The starting design is a nanobody (VHH) set against a helix-turn-helix transcriptional regulator from Coriobacteriia, whose sequence here may be a single domain. Numbering runs sequentially along each chain rather than by an antibody scheme.

Target: MDRLMTLNETCKQIGISYSKGRKLAKAGTLPFKKLGATWVIPRSVLYRELGLELPHDDEEKKYA

Starting design: QVQLQESGGGLVQAGGSLRLSCAASGTISEDSFRGWYRQAPGKEREFVATIFPGGNTDYADSVKGRFTISRDNAKNTVYLQMNSLKPEDTAVYYCAVIDISRLKEPYWGQGTQVTVSS

The binder's CDR1 and CDR3 meet the target's helices and adjoining loops: D31 forms a salt bridge with target K20, while F33, I100 and L103 all touch target L50. CDR2 lies against target Q13 and I14, and joins the framework in covering the target loop from G51 to H56. All structures and changes in binding described here come from a computer model's assessment of predicted interfaces, not from experiment.

## Step 1: F33->K

F33->K comes out behind the starting design in the prediction. In CDR1, F33 rests on target L50, whereas the lysine variant cannot be placed reliably. A charged group is probably a poor partner for this leucine.

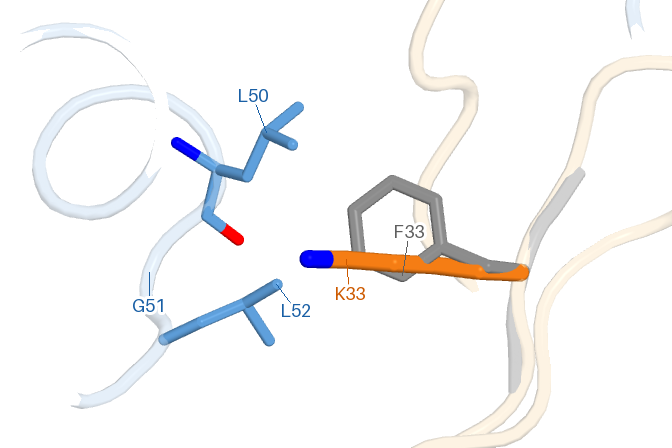
F33->K laid onto the earlier pose beside target L50, G51 and L52, with the old side chain gray, the new one orange and target residues blue. Throughout, dashed lines are the polar contacts of just the one model drawn; only those that persist from model to model count as bonds in the text.

## Step 2: S101->F

With S101->F in CDR3, predicted affinity increases. The serine's hydrogen bond to target K20 gives way to packing against K20 and L24, plausibly because the ring suits both leucine and lysine's hydrocarbon stem. Binder E30 also gains a salt bridge to K20, and binder L103 reaches target T29. F101 is kept.

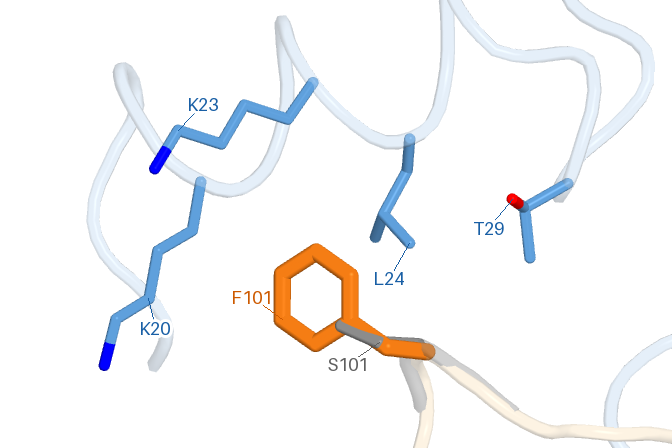
S101->F with target K20, K23, L24 and T29.

## Step 3: L103->P

L103->P in CDR3 comes out behind the best design so far in the prediction. Leucine touches target T29, L30 and L50; proline retains only T29. Its compact ring seems unable to reach the target's leucines.

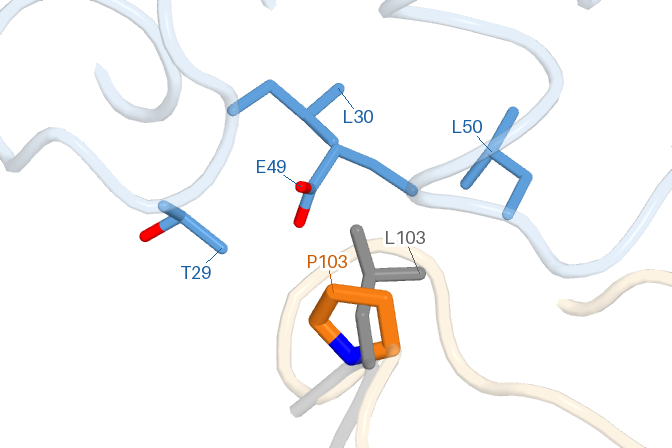
L103->P with target T29, L30, E49 and L50.

## Step 4: I100->F

Predicted affinity decreases sharply with I100->F. This CDR3 isoleucine nestles among target I14, L24 and L50, and its replacement leaves the binding arrangement uncertain. Both side chains are nonpolar, so the ring's size or shape is the likely problem.

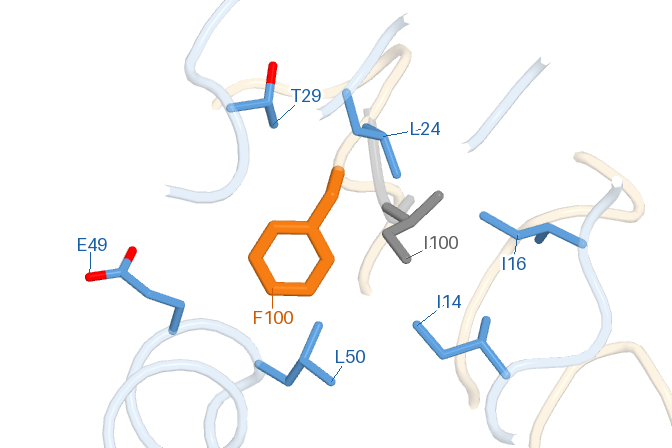
I100->F laid onto the earlier pose, with target I14, I16, L24, T29, E49 and L50.

## Step 5: L103->Y

L103->Y comes out far behind in the prediction. The model finds no dependable placement for the variant. Tyrosine may be too bulky for the spot leucine occupies against target T29, L30 and L50.

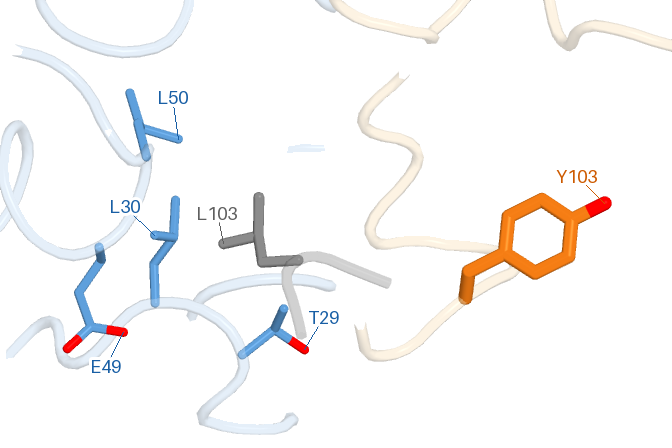
L103->Y laid onto the earlier pose, with target T29, L30, E49 and L50.

## Step 6: T50->S

For T50->S in CDR2, predicted affinity decreases. Threonine packs against target L52, which serine only grazes, and binder L103 loses target T29. Since the hydroxyl remains, threonine's methyl group appears to be the useful part.

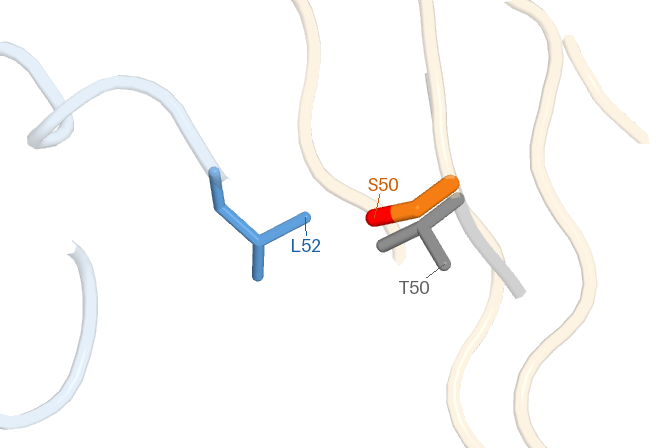
T50->S with target L52.

## Step 7: L103->E

L103->E brings a large decrease in predicted affinity, with no trustworthy structure for the complex. It would put a carboxylate where leucine meets target L30 and L50, which probably cannot compensate for stripping water from a charge.

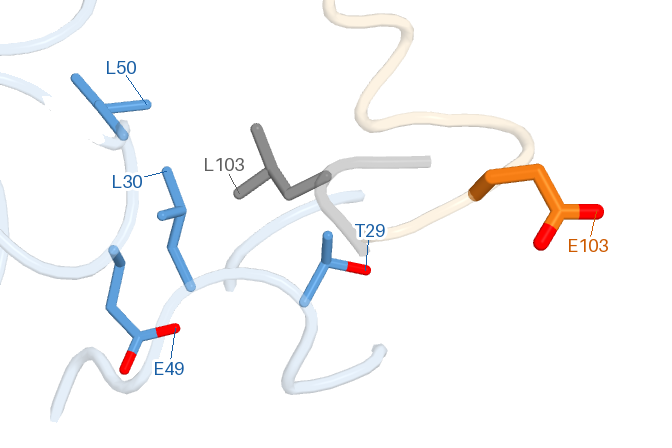
L103->E laid onto the earlier pose, with target T29, L30, E49 and L50.

## Step 8: I98->K

I98->K comes out ahead in the prediction and is carried forward. The CDR3 isoleucine has no lasting contact, but lysine hydrogen-bonds to the backbone of target L50, likely by reaching a carbonyl at the helix end. Binder F52 also picks up target Q13. The gain comes even though binder I100 loses target I14 and L50, and binder L103 loses T29.

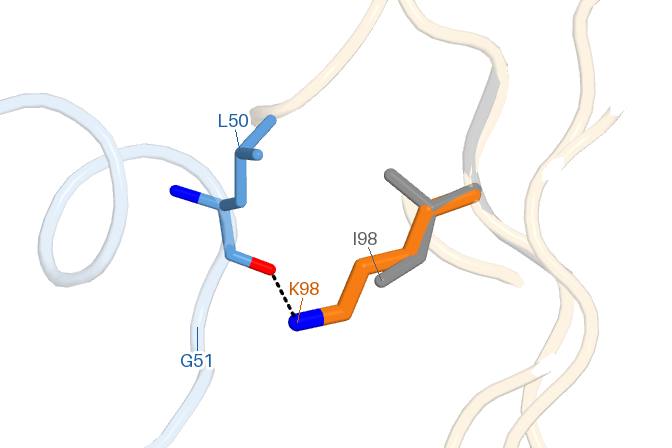
I98->K with target L50 and G51.

## Step 9: F52->A

F52->A leaves predicted affinity about level. The CDR2 ring covers target Q13, I14 and L52, while alanine touches only I14. The extra packing apparently adds little, and F52 stays.

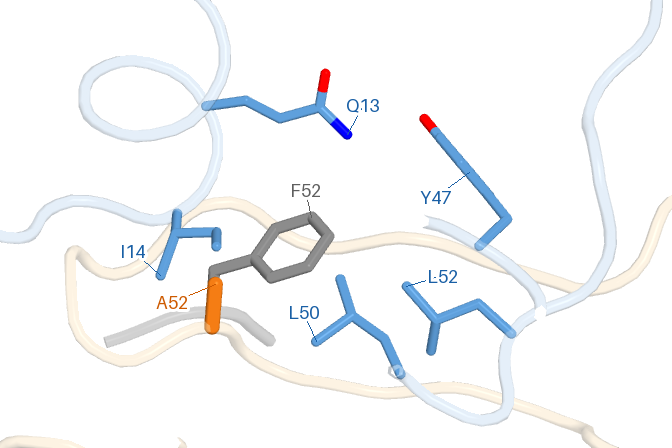
F52->A with target Q13, I14, Y47, L50 and L52.

## Step 10: D58->Y

Predicted affinity increases with D58->Y in CDR2. By now the aspartate only brushes target Y47 and E53. Tyrosine packs against Y47, L52 and E53 and hydrogen-bonds to the E53 backbone; removing a negative charge near that glutamate may also help. Binder D61 gains a hydrogen bond to target H56, while binder L103 loses target L30. Y58 joins F101 and K98 in the best design so far.

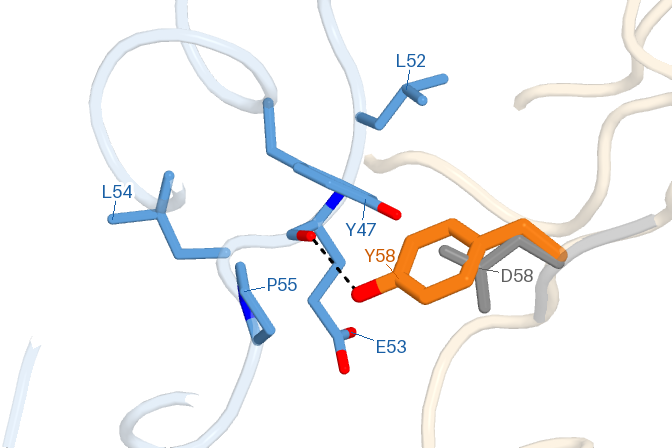
D58->Y with target Y47, L52, E53, L54 and P55.

## Step 11: Y58->E

Y58->E comes out behind in the prediction. Glutamate touches target Y47 and hydrogen-bonds to it and Q13, but gives up L52 and E53. Elsewhere, binder F52 gains target L50, while binder F33 and P53 lose I14 and I16, respectively. Both acids fare worse than tyrosine, suggesting that this site prefers a broad, neutral side chain.

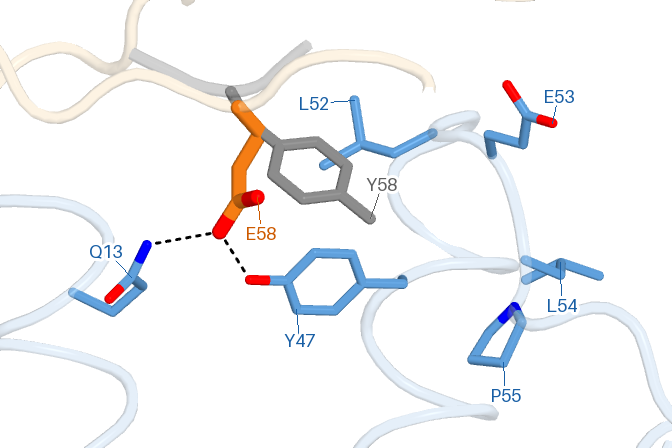
Y58->E with target Q13, Y47, L52, E53, L54 and P55.

## Step 12: L103->Y

Made again with K98 and Y58 present, L103->Y decreases predicted affinity steeply. Leucine now touches only target L50, and tyrosine holds no stable contact. That small loss alone does not explain so large a drop.

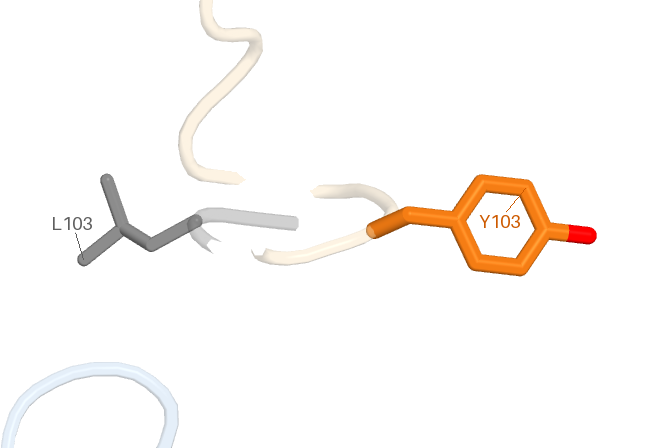
L103->Y, with the old binder laid onto the new pose and no target residue near enough to draw.

## Step 13: E30->D

After E30->D in CDR1, predicted affinity is essentially unchanged. The shorter acid loses the salt bridge to target K20, perhaps at little cost because binder D31 also pairs with that lysine. E30 is retained.

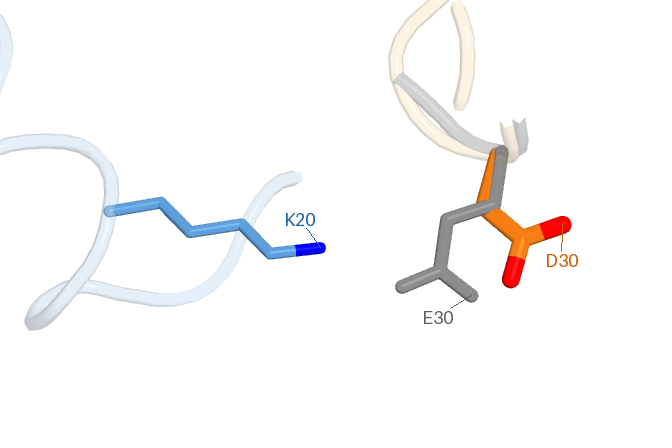
E30->D with target K20.

## Step 14: L103->S

With L103->S, the design comes out behind in the prediction. Small, polar serine lets go of target L50 and finds no other partner. Together with proline, tyrosine and glutamate, this suggests a need for a medium-sized aliphatic side chain.

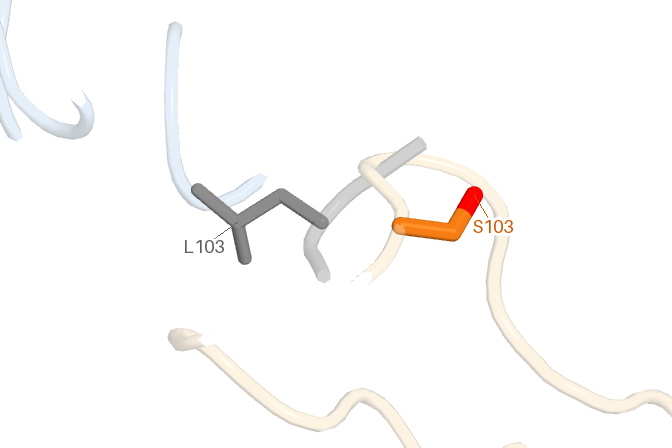
L103->S, with the old binder laid onto the new pose and no target residue close enough to show.

## Step 15: I100->W

I100->W comes out far behind in the prediction. Isoleucine at this stage touches only target L24, whereas tryptophan spans I14, I16, L24 and L50. Binder F52 gains target L50 and binder Y58 gains Q13, but binder F33 loses target I14, and binder P53 loses both I14 and I16. As phenylalanine also fares poorly, a large ring here probably disturbs the surrounding fit, however much it touches itself.

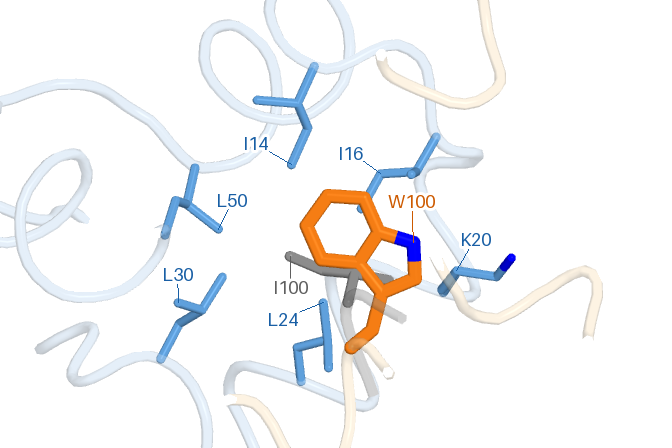
I100->W with target I14, I16, K20, L24, L30 and L50.

## Step 16: K104->R

K104->R makes no appreciable difference to predicted affinity. Neither side chain at this CDR3 position engages the target consistently, and the charge is conserved. K104 remains.

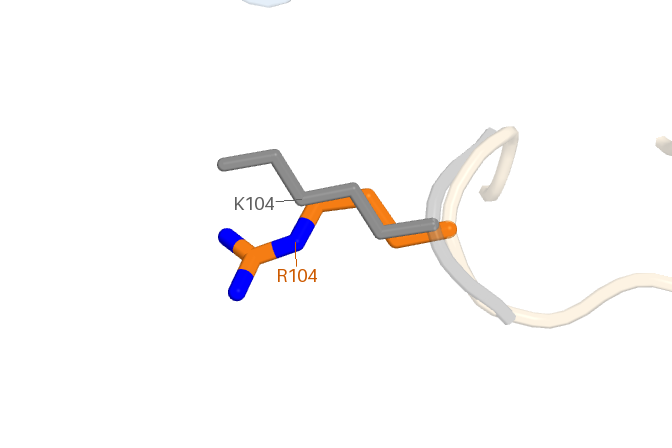
K104->R, with no target residue near enough to draw.

## Step 17: D31->S

Predicted affinity holds about steady with D31->S in CDR1. Serine loses the packing and salt bridge with target K20, and binder D61 loses its hydrogen bond to target H56. Binder I100 gains target I14, L30 and L50, which may compensate, as may the remaining acid at E30. D31 is kept.

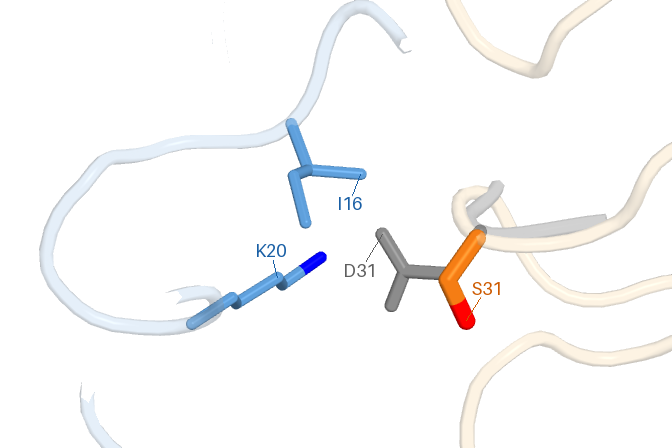
D31->S with target I16 and K20.

## What the target wants

The best design overall carries I98->K/S101->F/D58->Y. It comes out far ahead of the start in the prediction, and its interface is modelled with confidence.

Final design: QVQLQESGGGLVQAGGSLRLSCAASGTISEDSFRGWYRQAPGKEREFVATIFPGGNTYYADSVKGRFTISRDNAKNTVYLQMNSLKPEDTAVYYCAVKDIFRLKEPYWGQGTQVTVSS

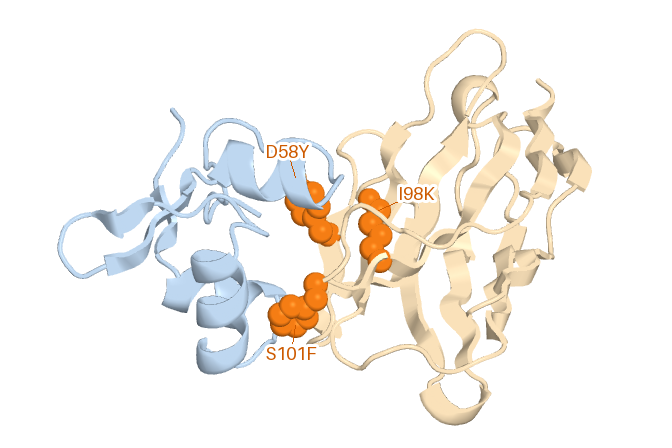
The whole final complex, with the target pale blue, the binder pale orange and side chains that differ from the start as orange spheres.

The predictions favor well-fitted nonpolar cover for target I14, L24, L50 and L52. On the binder, that means phenylalanine at 33 and 101, threonine's methyl at 50, and medium-sized aliphatic side chains at 100 and 103. They also favor side chains that reach the target's backbone: lysine at 98 for L50, and tyrosine at 58 for E53, with its ring against Y47 and L52. Binder Y37, F47, P53, G54, N56 and D61 line the interface too, but are untested.

Binder positions 30, 31, 52 and 104 tolerate the individual changes tried, although the salt bridges to target K20 are never removed together. The predictions argue against aromatic rings at 100 or 103, lysine at 33, acids at 58 or 103, serine at 50 or 103, and proline at 103.